The target, an RpiB/LacA/LacB family sugar-phosphate isomerase from Actinomyces, had this sequence: MKIAWGSDQSDHPVVRRLEEVLIALGHDIQSVPAHGGDWVDVGHQVGEAVACRCARRGVACCSTGTGVAMAANKVSGVRAAVCSDRELAEQVRLFNHANVLALSLERTAPEDVEEIVKTWLRTPDGAAQRDSVDRLETR

The starting design, a 70-residue minibinder, had this sequence: GLSPESRRRLYMLMMIYRALRELYRRVARRLERGEFRDEEDREEKEEGLRYAEERMEEIMEEIIRILAAA

Backbone model:
Amino acid sequence: MKIAWGSDQSDHPVVRRLEEVLIALGHDIQSVPAHGGDWVDVGHQVGEAVACRCARRGVACCSTGTGVAMAANKVSGVRAAVCSDRELAEQVRLFNHANVLALSLERTAPEDVEEIVKTWLRTPDGAAQRDSVDRLETR
Amino acid sequence: GLSPESRRRLYMLMMIYRALRELYRRVARRLERGEFRDEEDREEKEEGLRYAEERMEEIMEEIIRILAAA
Repeated sequence: MKIAWGSDQSDHPVVRRLEEVLIALGHDIQSVPAHGGDWVDVGHQVGEAVACRCARRGVACCSTGTGVAMAANKVSGVRAAVCSDRELAEQVRLFNHANVLALSLERTAPEDVEEIVKTWLRTPDGAAQRDSVDRLETR
Repeated sequence: GLSPESRRRLYMLMMIYRALRELYRRVARRLERGEFRDEEDREEKEEGLRYAEERMEEIMEEIIRILAAA
């Protein structure tokens, strides 16, 4: 799977763990922005990669995760969500079809990253909220 | 009886379980009909079925644990 990812803090335990997990799962990963940037640049470029279908999924990190999610969500076709645990990662896939995962550097334990990311990547789109997701996309 | 917290947990678990079961049925039907774009899409759908089966089993085990502890 092709995955775009980035963080506004590149030297953080959560970021190091994220990269390790993505590589270990055998995904084709691309770090954006190529030369760094703040949370606006990170969220926007991860979102654009997903929207243009240059990547199938995106993962974006910042201190709270909320900034990168907001930035990504300004991009048409992007559905970014902040997830702090495995069950929330599952739910945003089943019910909201999230195509960008946002991680909080401050609120995510590095040891939880693998389960959050694996669950998010393995969970397919659910049918229960499809009409609502479609309505979101037409606004 | 069950605490309010345990009741809320059971409700959430059942909601997720039903979503996974519906997803399983839908994806299995599409695979049986050959409704996939390419080999990568077929493999992704098959992984989704495995995920749904695994998760439904885990959820049922947790439901049983909650009920046994009440």

The site combined a nonpolar patch, formed by the target's L94, F95 and P124, with a charged border that included R56, R86, E87, E90, R122 and R130. The binder met it with two helices joined by a loop. The first helix laid M15, A19, L20 and L23 against the patch, while the second offered glutamates to the target's arginines, along with Y51 and R55 near target E90. Every structure described here was modelled, and every statement about binding is a prediction drawn from those models, with nothing measured. Each variant was built on the best design so far, called the incumbent, and all mutations refer to the binder.

The R9Y+E44P+E47A variant was predicted to bind far less tightly than the starting design. The replaced residues had formed salt bridges with target E87, R56 and R122, respectively, and without them the binder could not be placed reliably. Lost charge pairing was a plausible cause, as was the proline, which lacks the backbone NH that a helix uses for hydrogen bonding.

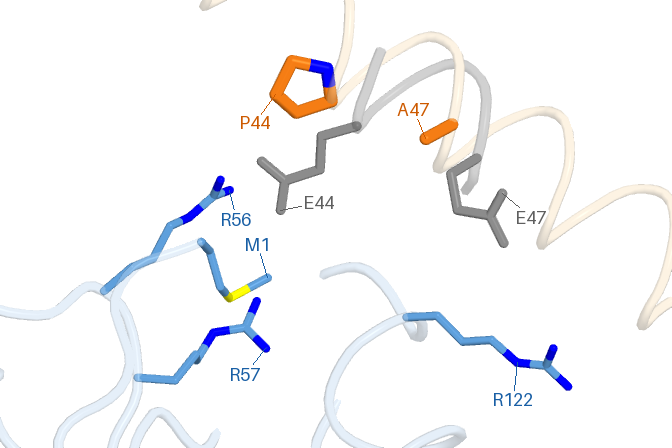
E44P and E47A near target M1, R56, R57 and R122, with old side chains in gray, new ones in orange and target residues in blue. These views use one predicted model apiece and draw its polar contacts as dashes; only those that persist from model to model count as bonds in the text.

With the binder carrying E47D+E54D+R55H, predicted affinity fell sharply. Binder E47 and E54 had paired with target R122, and binder R55 with target E90, but the variant had no dependable bound arrangement. Aspartate keeps the charge of glutamate with less reach, and histidine is shorter than arginine and mostly neutral, so either kind of change could have contributed.

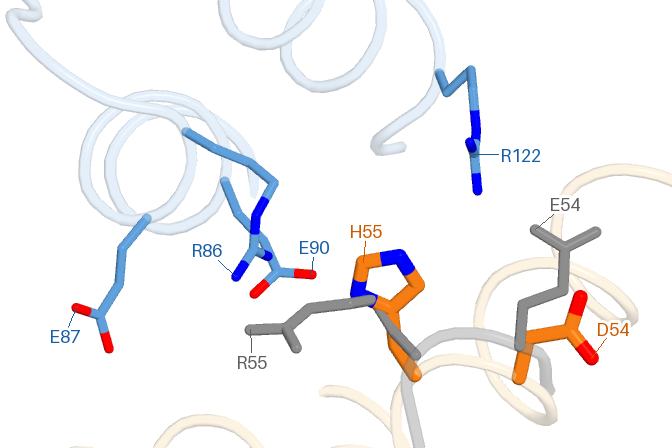
R55H and E54D beside target R86, E87, E90 and R122.

The M12Q+E47F+R55D variant's modelled engagement with the target faded greatly. Binder M12 had only grazed target Q91, whereas the other mutations removed charged partners of target R122 and E90. An aspartate at position 55 might also have repelled E90, although the structure was too uncertain to show it.

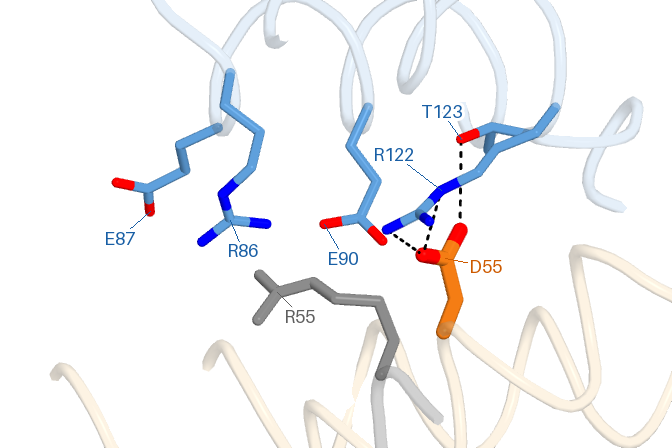
R55D among target R86, E87, E90, R122 and T123.

With R26A+R50L+E54I in place, the binder was predicted to underperform the incumbent. Binder R26 had sat close to the like charge of target R130, while R50 had brushed target R122 and E54 had formed a salt bridge with it. Any relief from repulsion apparently failed to offset the other changes, and no trustworthy placement emerged to say more.

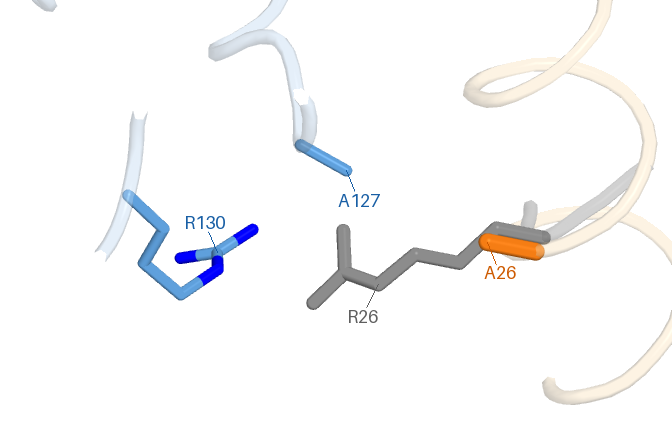
R26A next to target A127 and R130.

Weaker binding was computed for E40P+E44S+E58P. Binder E40 had scarcely met target M1, but E44 and E58 had paired with target R56 and R86. The variant gave up those charges and put two prolines in the second helix, either of which might explain why its position on the target was unresolved.

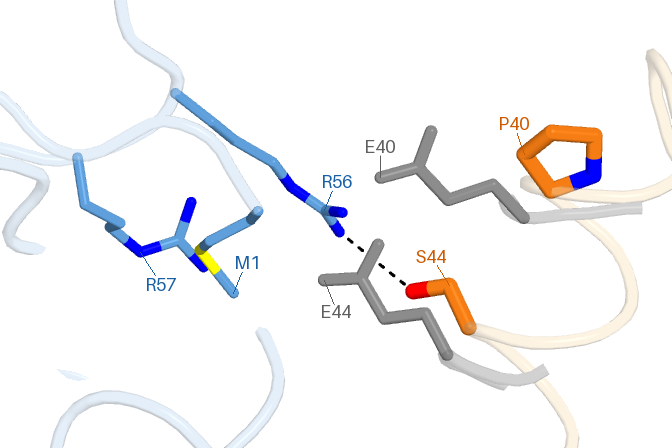
E44S and E40P facing target M1, R56 and R57.

The E47D+R50E variant was predicted to bind about as tightly as the starting design, which remained the incumbent. Binder D47 preserved the salt bridge to target R122, and position 50 stayed at the fringe of that arginine despite its reversed charge. A shorter acid thus seemed acceptable at 47, suggesting that the earlier loss with E47D+E54D+R55H involved the other two mutations.

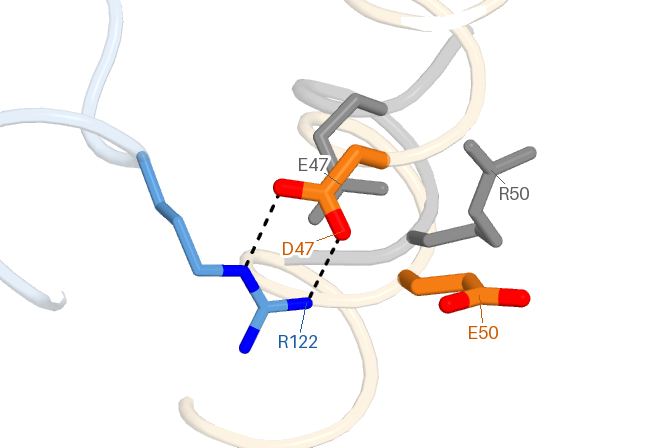
E47D and R50E around target R122.

When the binder carried M15R+L23I, its predicted affinity rose greatly, and this variant became the incumbent. In the first helix, R15 lay against target F95 as methionine had, a setting that suits arginine because its long stem and flat cationic head can both rest on an aromatic ring. Binder I23 kept leucine's contact with target P124 and extended along the loop to D125 and G126. Elsewhere, binder A19 took over from L20 against target L94, E22 reached target A127, and R55 gained a salt bridge to target E87. The helix may have seated itself better, but neither mutation could be credited alone.

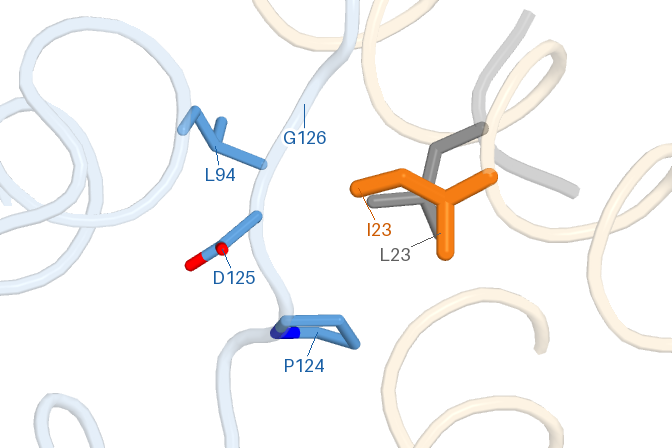
L23I against target L94, P124, D125 and G126.

Engagement was expected to fall steeply for the Y51Q+E54V variant. In the second helix, Y51 had hydrogen-bonded to target E90 and T123 while resting against R122 and T123, and binder E54 had paired with R122. No reliable complex was obtained, perhaps because glutamine lacked the ring's broad surface and valine lacked the charge.

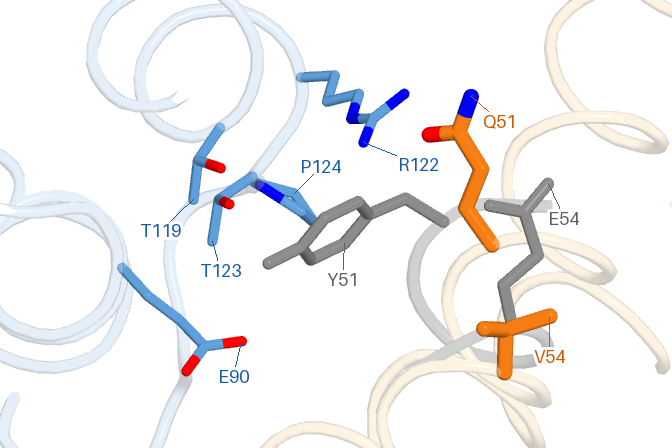
Y51Q and E54V with target E90, T119, R122, T123 and P124.

With R9K+E40Y+E47Q in place, the binder fell short of the incumbent in the prediction. Binder K9 did not keep arginine's salt bridge to target E87, and binder R55 lost that partner too. Binder Q47 still touched target R122 but could not balance its charge. New packing, of Y40 on target M1 and I16 on target F95, apparently did not repay these losses.

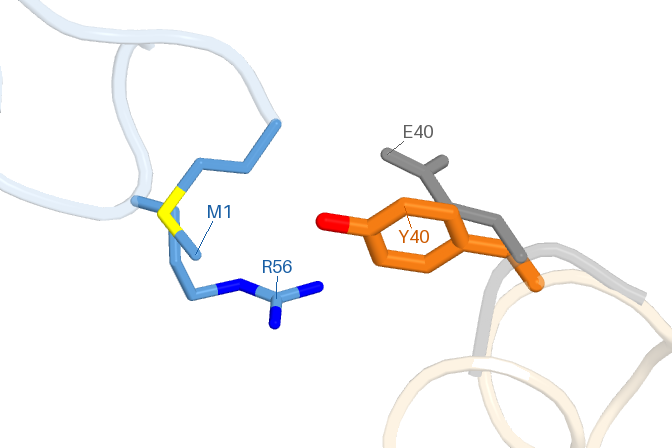
E40Y near target M1 and R56.

The computation for I23N+R30K gave weaker binding. Binder N23 touched only P124 in the target loop, where isoleucine had also covered D125 and G126. Binder E22 lost its contact with target A127, and R26 lost a hydrogen bond to the backbone of target D125. Since position 30 made no lasting contact in either form, the likelier cost was a polar amide that had found no hydrogen-bond partner in this setting.

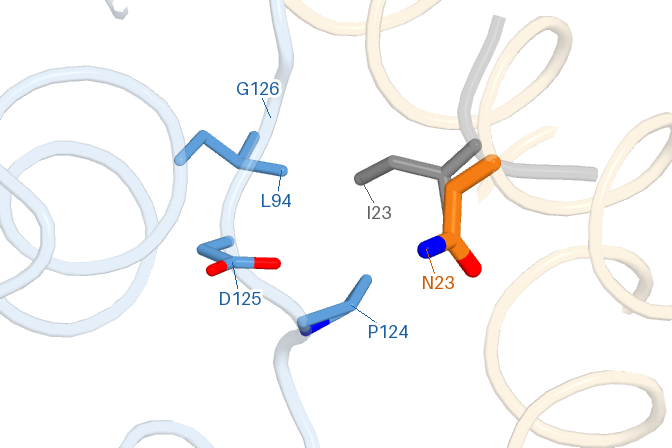
I23N beside target L94, P124, D125 and G126.

The complex with the R9E+I16M+E44M variant was predicted to be much looser than the incumbent's. Charge reversal at binder position 9 ended its salt bridge to target E87, and binder R55 again lost that partner. The branched I16 had nestled against target Q91 and L94, whereas the flexible methionine only skimmed E87, E90 and Q91. Binder M44 lay against target M1 and R56 without glutamate's salt bridge, so both packing and charge pairing may have suffered.

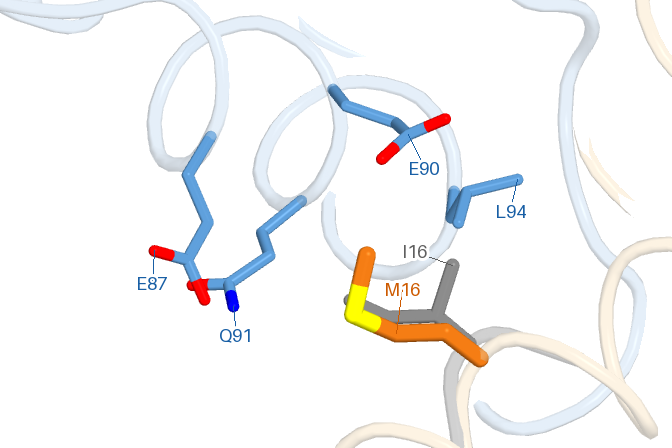
I16M among target E87, E90, Q91 and L94.

With the binder carrying I23N+R26Y+K45L, predicted affinity rose, and all three mutations passed into a new incumbent. This time N23 hydrogen-bonded to the backbone of target P124, A127 and A128, as suits an amide that can both donate and accept. Binder Y26 exchanged arginine's hydrogen bond to target D125 for packing against G126, A127 and R130, while binder position 45 stayed out of steady contact. Binder L20 returned to target L94 and D38 paired with target R56, although R55 left target E87 and R37 neared the like charge of target R53. The contrast with I23N+R30K suggested that asparagine depended on its neighbours, possibly on the tyrosine bracing the same loop.

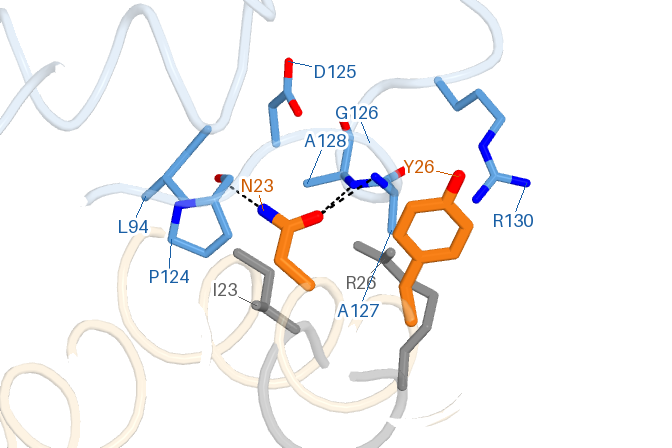
I23N and R26Y with target L94, the loop from P124 to A128, and R130.

Modelled engagement dropped heavily for the E40D+Y51W+R55K variant. Binder E40 had paired with target R56 and R55 with target E90, while Y51 had fitted among target E90, T119, R122 and T123. Although each mutation stayed within a chemical family, the binder found no credible position. Tryptophan's extra bulk and missing hydroxyl offered one explanation, and lysine's more limited hydrogen bonding another.

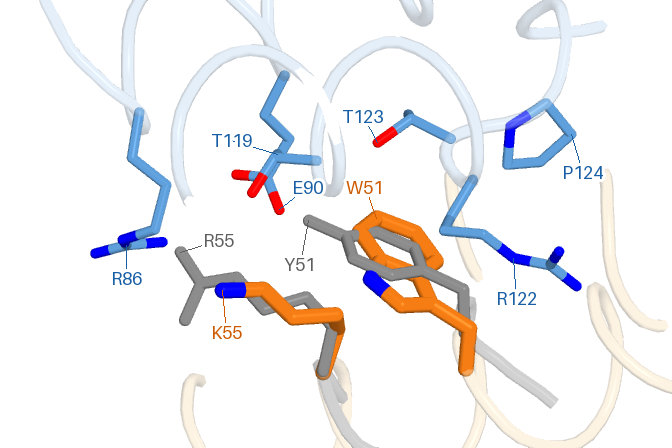
Y51W and R55K near target R86, E90, T119, R122 and T123.

With E22R+E47I+Y51H in place, the binder was predicted to trail the incumbent by a wide margin. Binder H51 kept a hydrogen bond to target T123 but no longer reached E90 or T119. Binder I47 touched target R122 without pairing with it, and R22 kept target A127 but lost A128. Salt bridges from binder D38 and E40 to target R56, and from E54 to target R122, also vanished, suggesting a disturbance along much of the second helix.

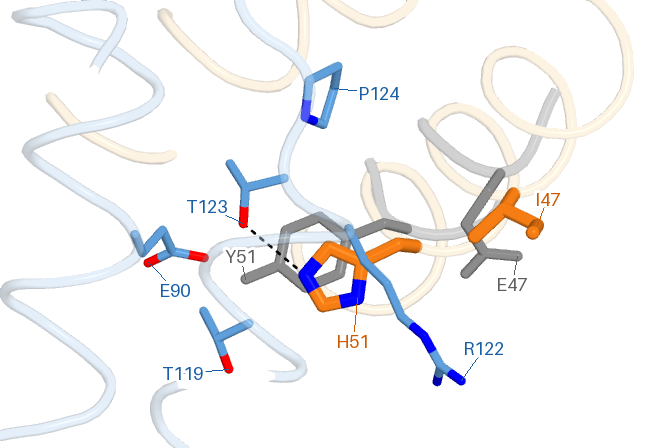
Y51H and E47I beside target E90, T119, R122, T123 and P124.

Essentially unaltered binding was computed for A28T+F36Y+E40D, and the incumbent was retained. Binder positions 28 and 36 had no stable contact before or after. D40 lost the salt bridge to target R56, and binder N23 lost its hydrogen bonds to target P124 and A128. The contacts did not explain why these losses cost so little.

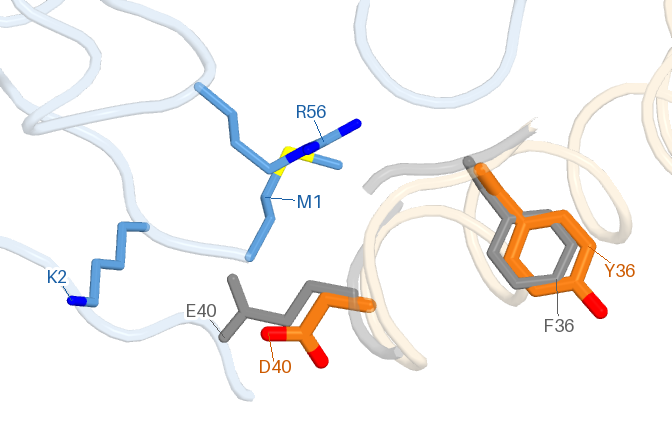
E40D and F36Y with target M1, K2 and R56.

The R37E+E40D+D41E variant was predicted to bind more tightly than the incumbent, and replaced it. In the binder's loop, R37 had faced the like charge of target R53, and glutamate turned that encounter into a salt bridge. Early in the second helix, positions 40 and 41 gave up salt bridges to target R56, with D40 settling against target M1 and E41 against R56. Exchanging repulsion for attraction was the most plausible source of the gain, though R37E was not tested alone.

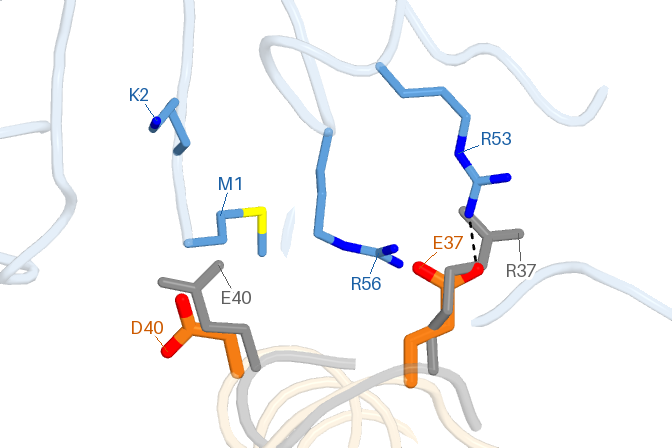
E40D and R37E near target M1, K2, R53 and R56.

When the binder carried N23A+L45K, its expected affinity fell. Binder A23 still touched target P124 but had no amide for the loop's backbone, and Y26 slipped from target G126 and A127. Binder D40 also left target M1. With position 45 again making no steady contact, the result fitted the idea that N23 and Y26 supported each other, although an indirect role for L45 remained possible.

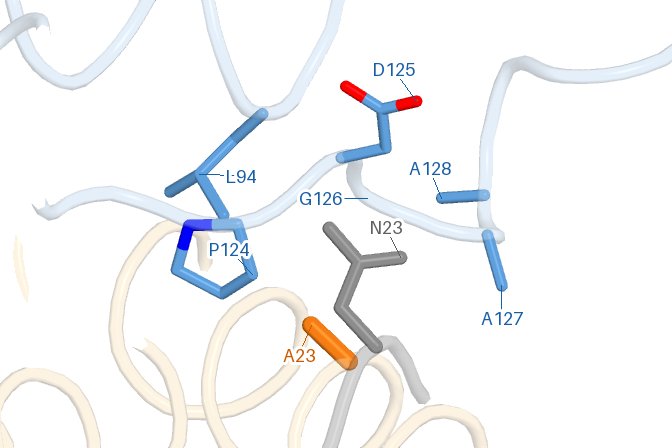
N23A beside target L94 and the loop from P124 to A128.

The R9K+E47M+Y51Q variant's predicted engagement weakened severely. Binder K9 again failed to hold target E87, and M47 met target R122 without a complementary charge. Binder Q51, like histidine before it, hydrogen-bonded to target T123 but lost E90 and T119. In the first helix, V27 gained target P124, but I16 left target L94 and N23 lost its packing on the loop, so the damage probably had several sources.

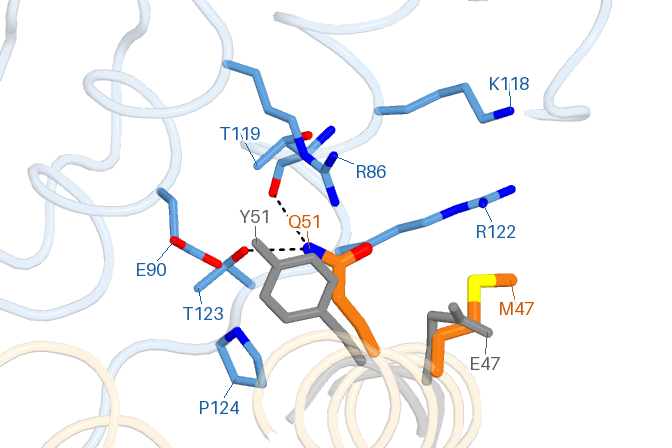
Y51Q and E47M among target E90, K118, T119, R122 and T123.

With E22R+Y51I in place, the binder was computed to fall far below the incumbent. Position 22 only grazed target A127 and A128 with either side chain. Binder I51 kept contact with target R122 alone, forfeiting the tyrosine's hydrogen bonds to E90 and T123, and packing by binder D40 and E47 was lost as well. The contacts pointed to the missing tyrosine, though a cost from E22R could not be excluded.

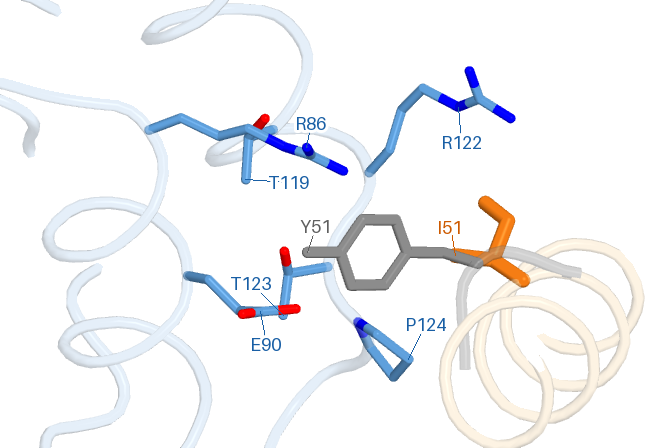
Y51I with target R86, E90, T119, R122, T123 and P124.

The best design overall was the incumbent established by R37E+E40D+D41E, which differed from the start by M15R+L23N+R26Y+R37E+E40D+D41E+K45L. Its interface was modelled with confidence, and it was predicted to bind far better than the starting design.

Its sequence was: GLSPESRRRLYMLMRIYRALRENYRYVARRLERGEFEDEDEREELEEGLRYAEERMEEIMEEIIRILAAA

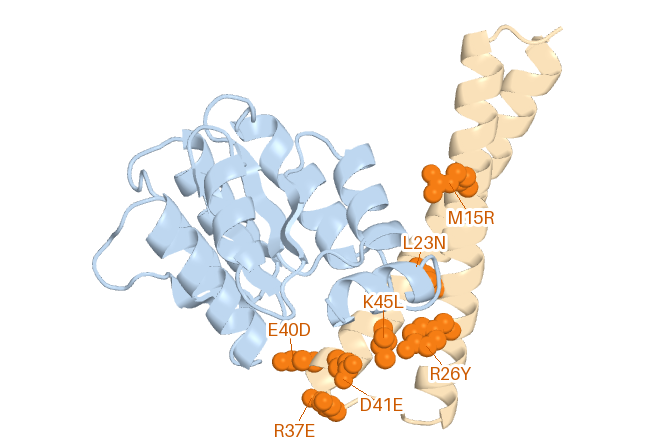
The whole final complex, with the target in pale blue, the binder in pale orange and the side chains that differ from the start as orange spheres.

Against this target, the predictions favored a first helix that covered target L94 and F95 with the nonpolar I16, A19 and L20, and they accommodated arginine at 15 against the aromatic ring. At the target loop from P124 to A128, they favored binder N23 for backbone hydrogen bonds together with Y26 for packing. Isoleucine also served at 23, whereas asparagine prospered only in the company of Y26 and L45.

On the second helix, the predictions favored tyrosine at 51, which combined a broad ring with hydrogen bonds to target E90 and T123. Every variant that replaced it fared far worse, though each carried other mutations. Around it they favored complementary charges: binder R9 and R55 for target E87 and E90, acids at 47 and 54 for target R122, glutamate at 44 for target R56 and R57, and glutamate at 37 for target R53. The changes to avoid, on this evidence, were replacing Y51, putting prolines in the second helix, placing a positive charge opposite target R53, and giving up the charges at 9, 44, 47, 54 or 55 for side chains that could offer only packing.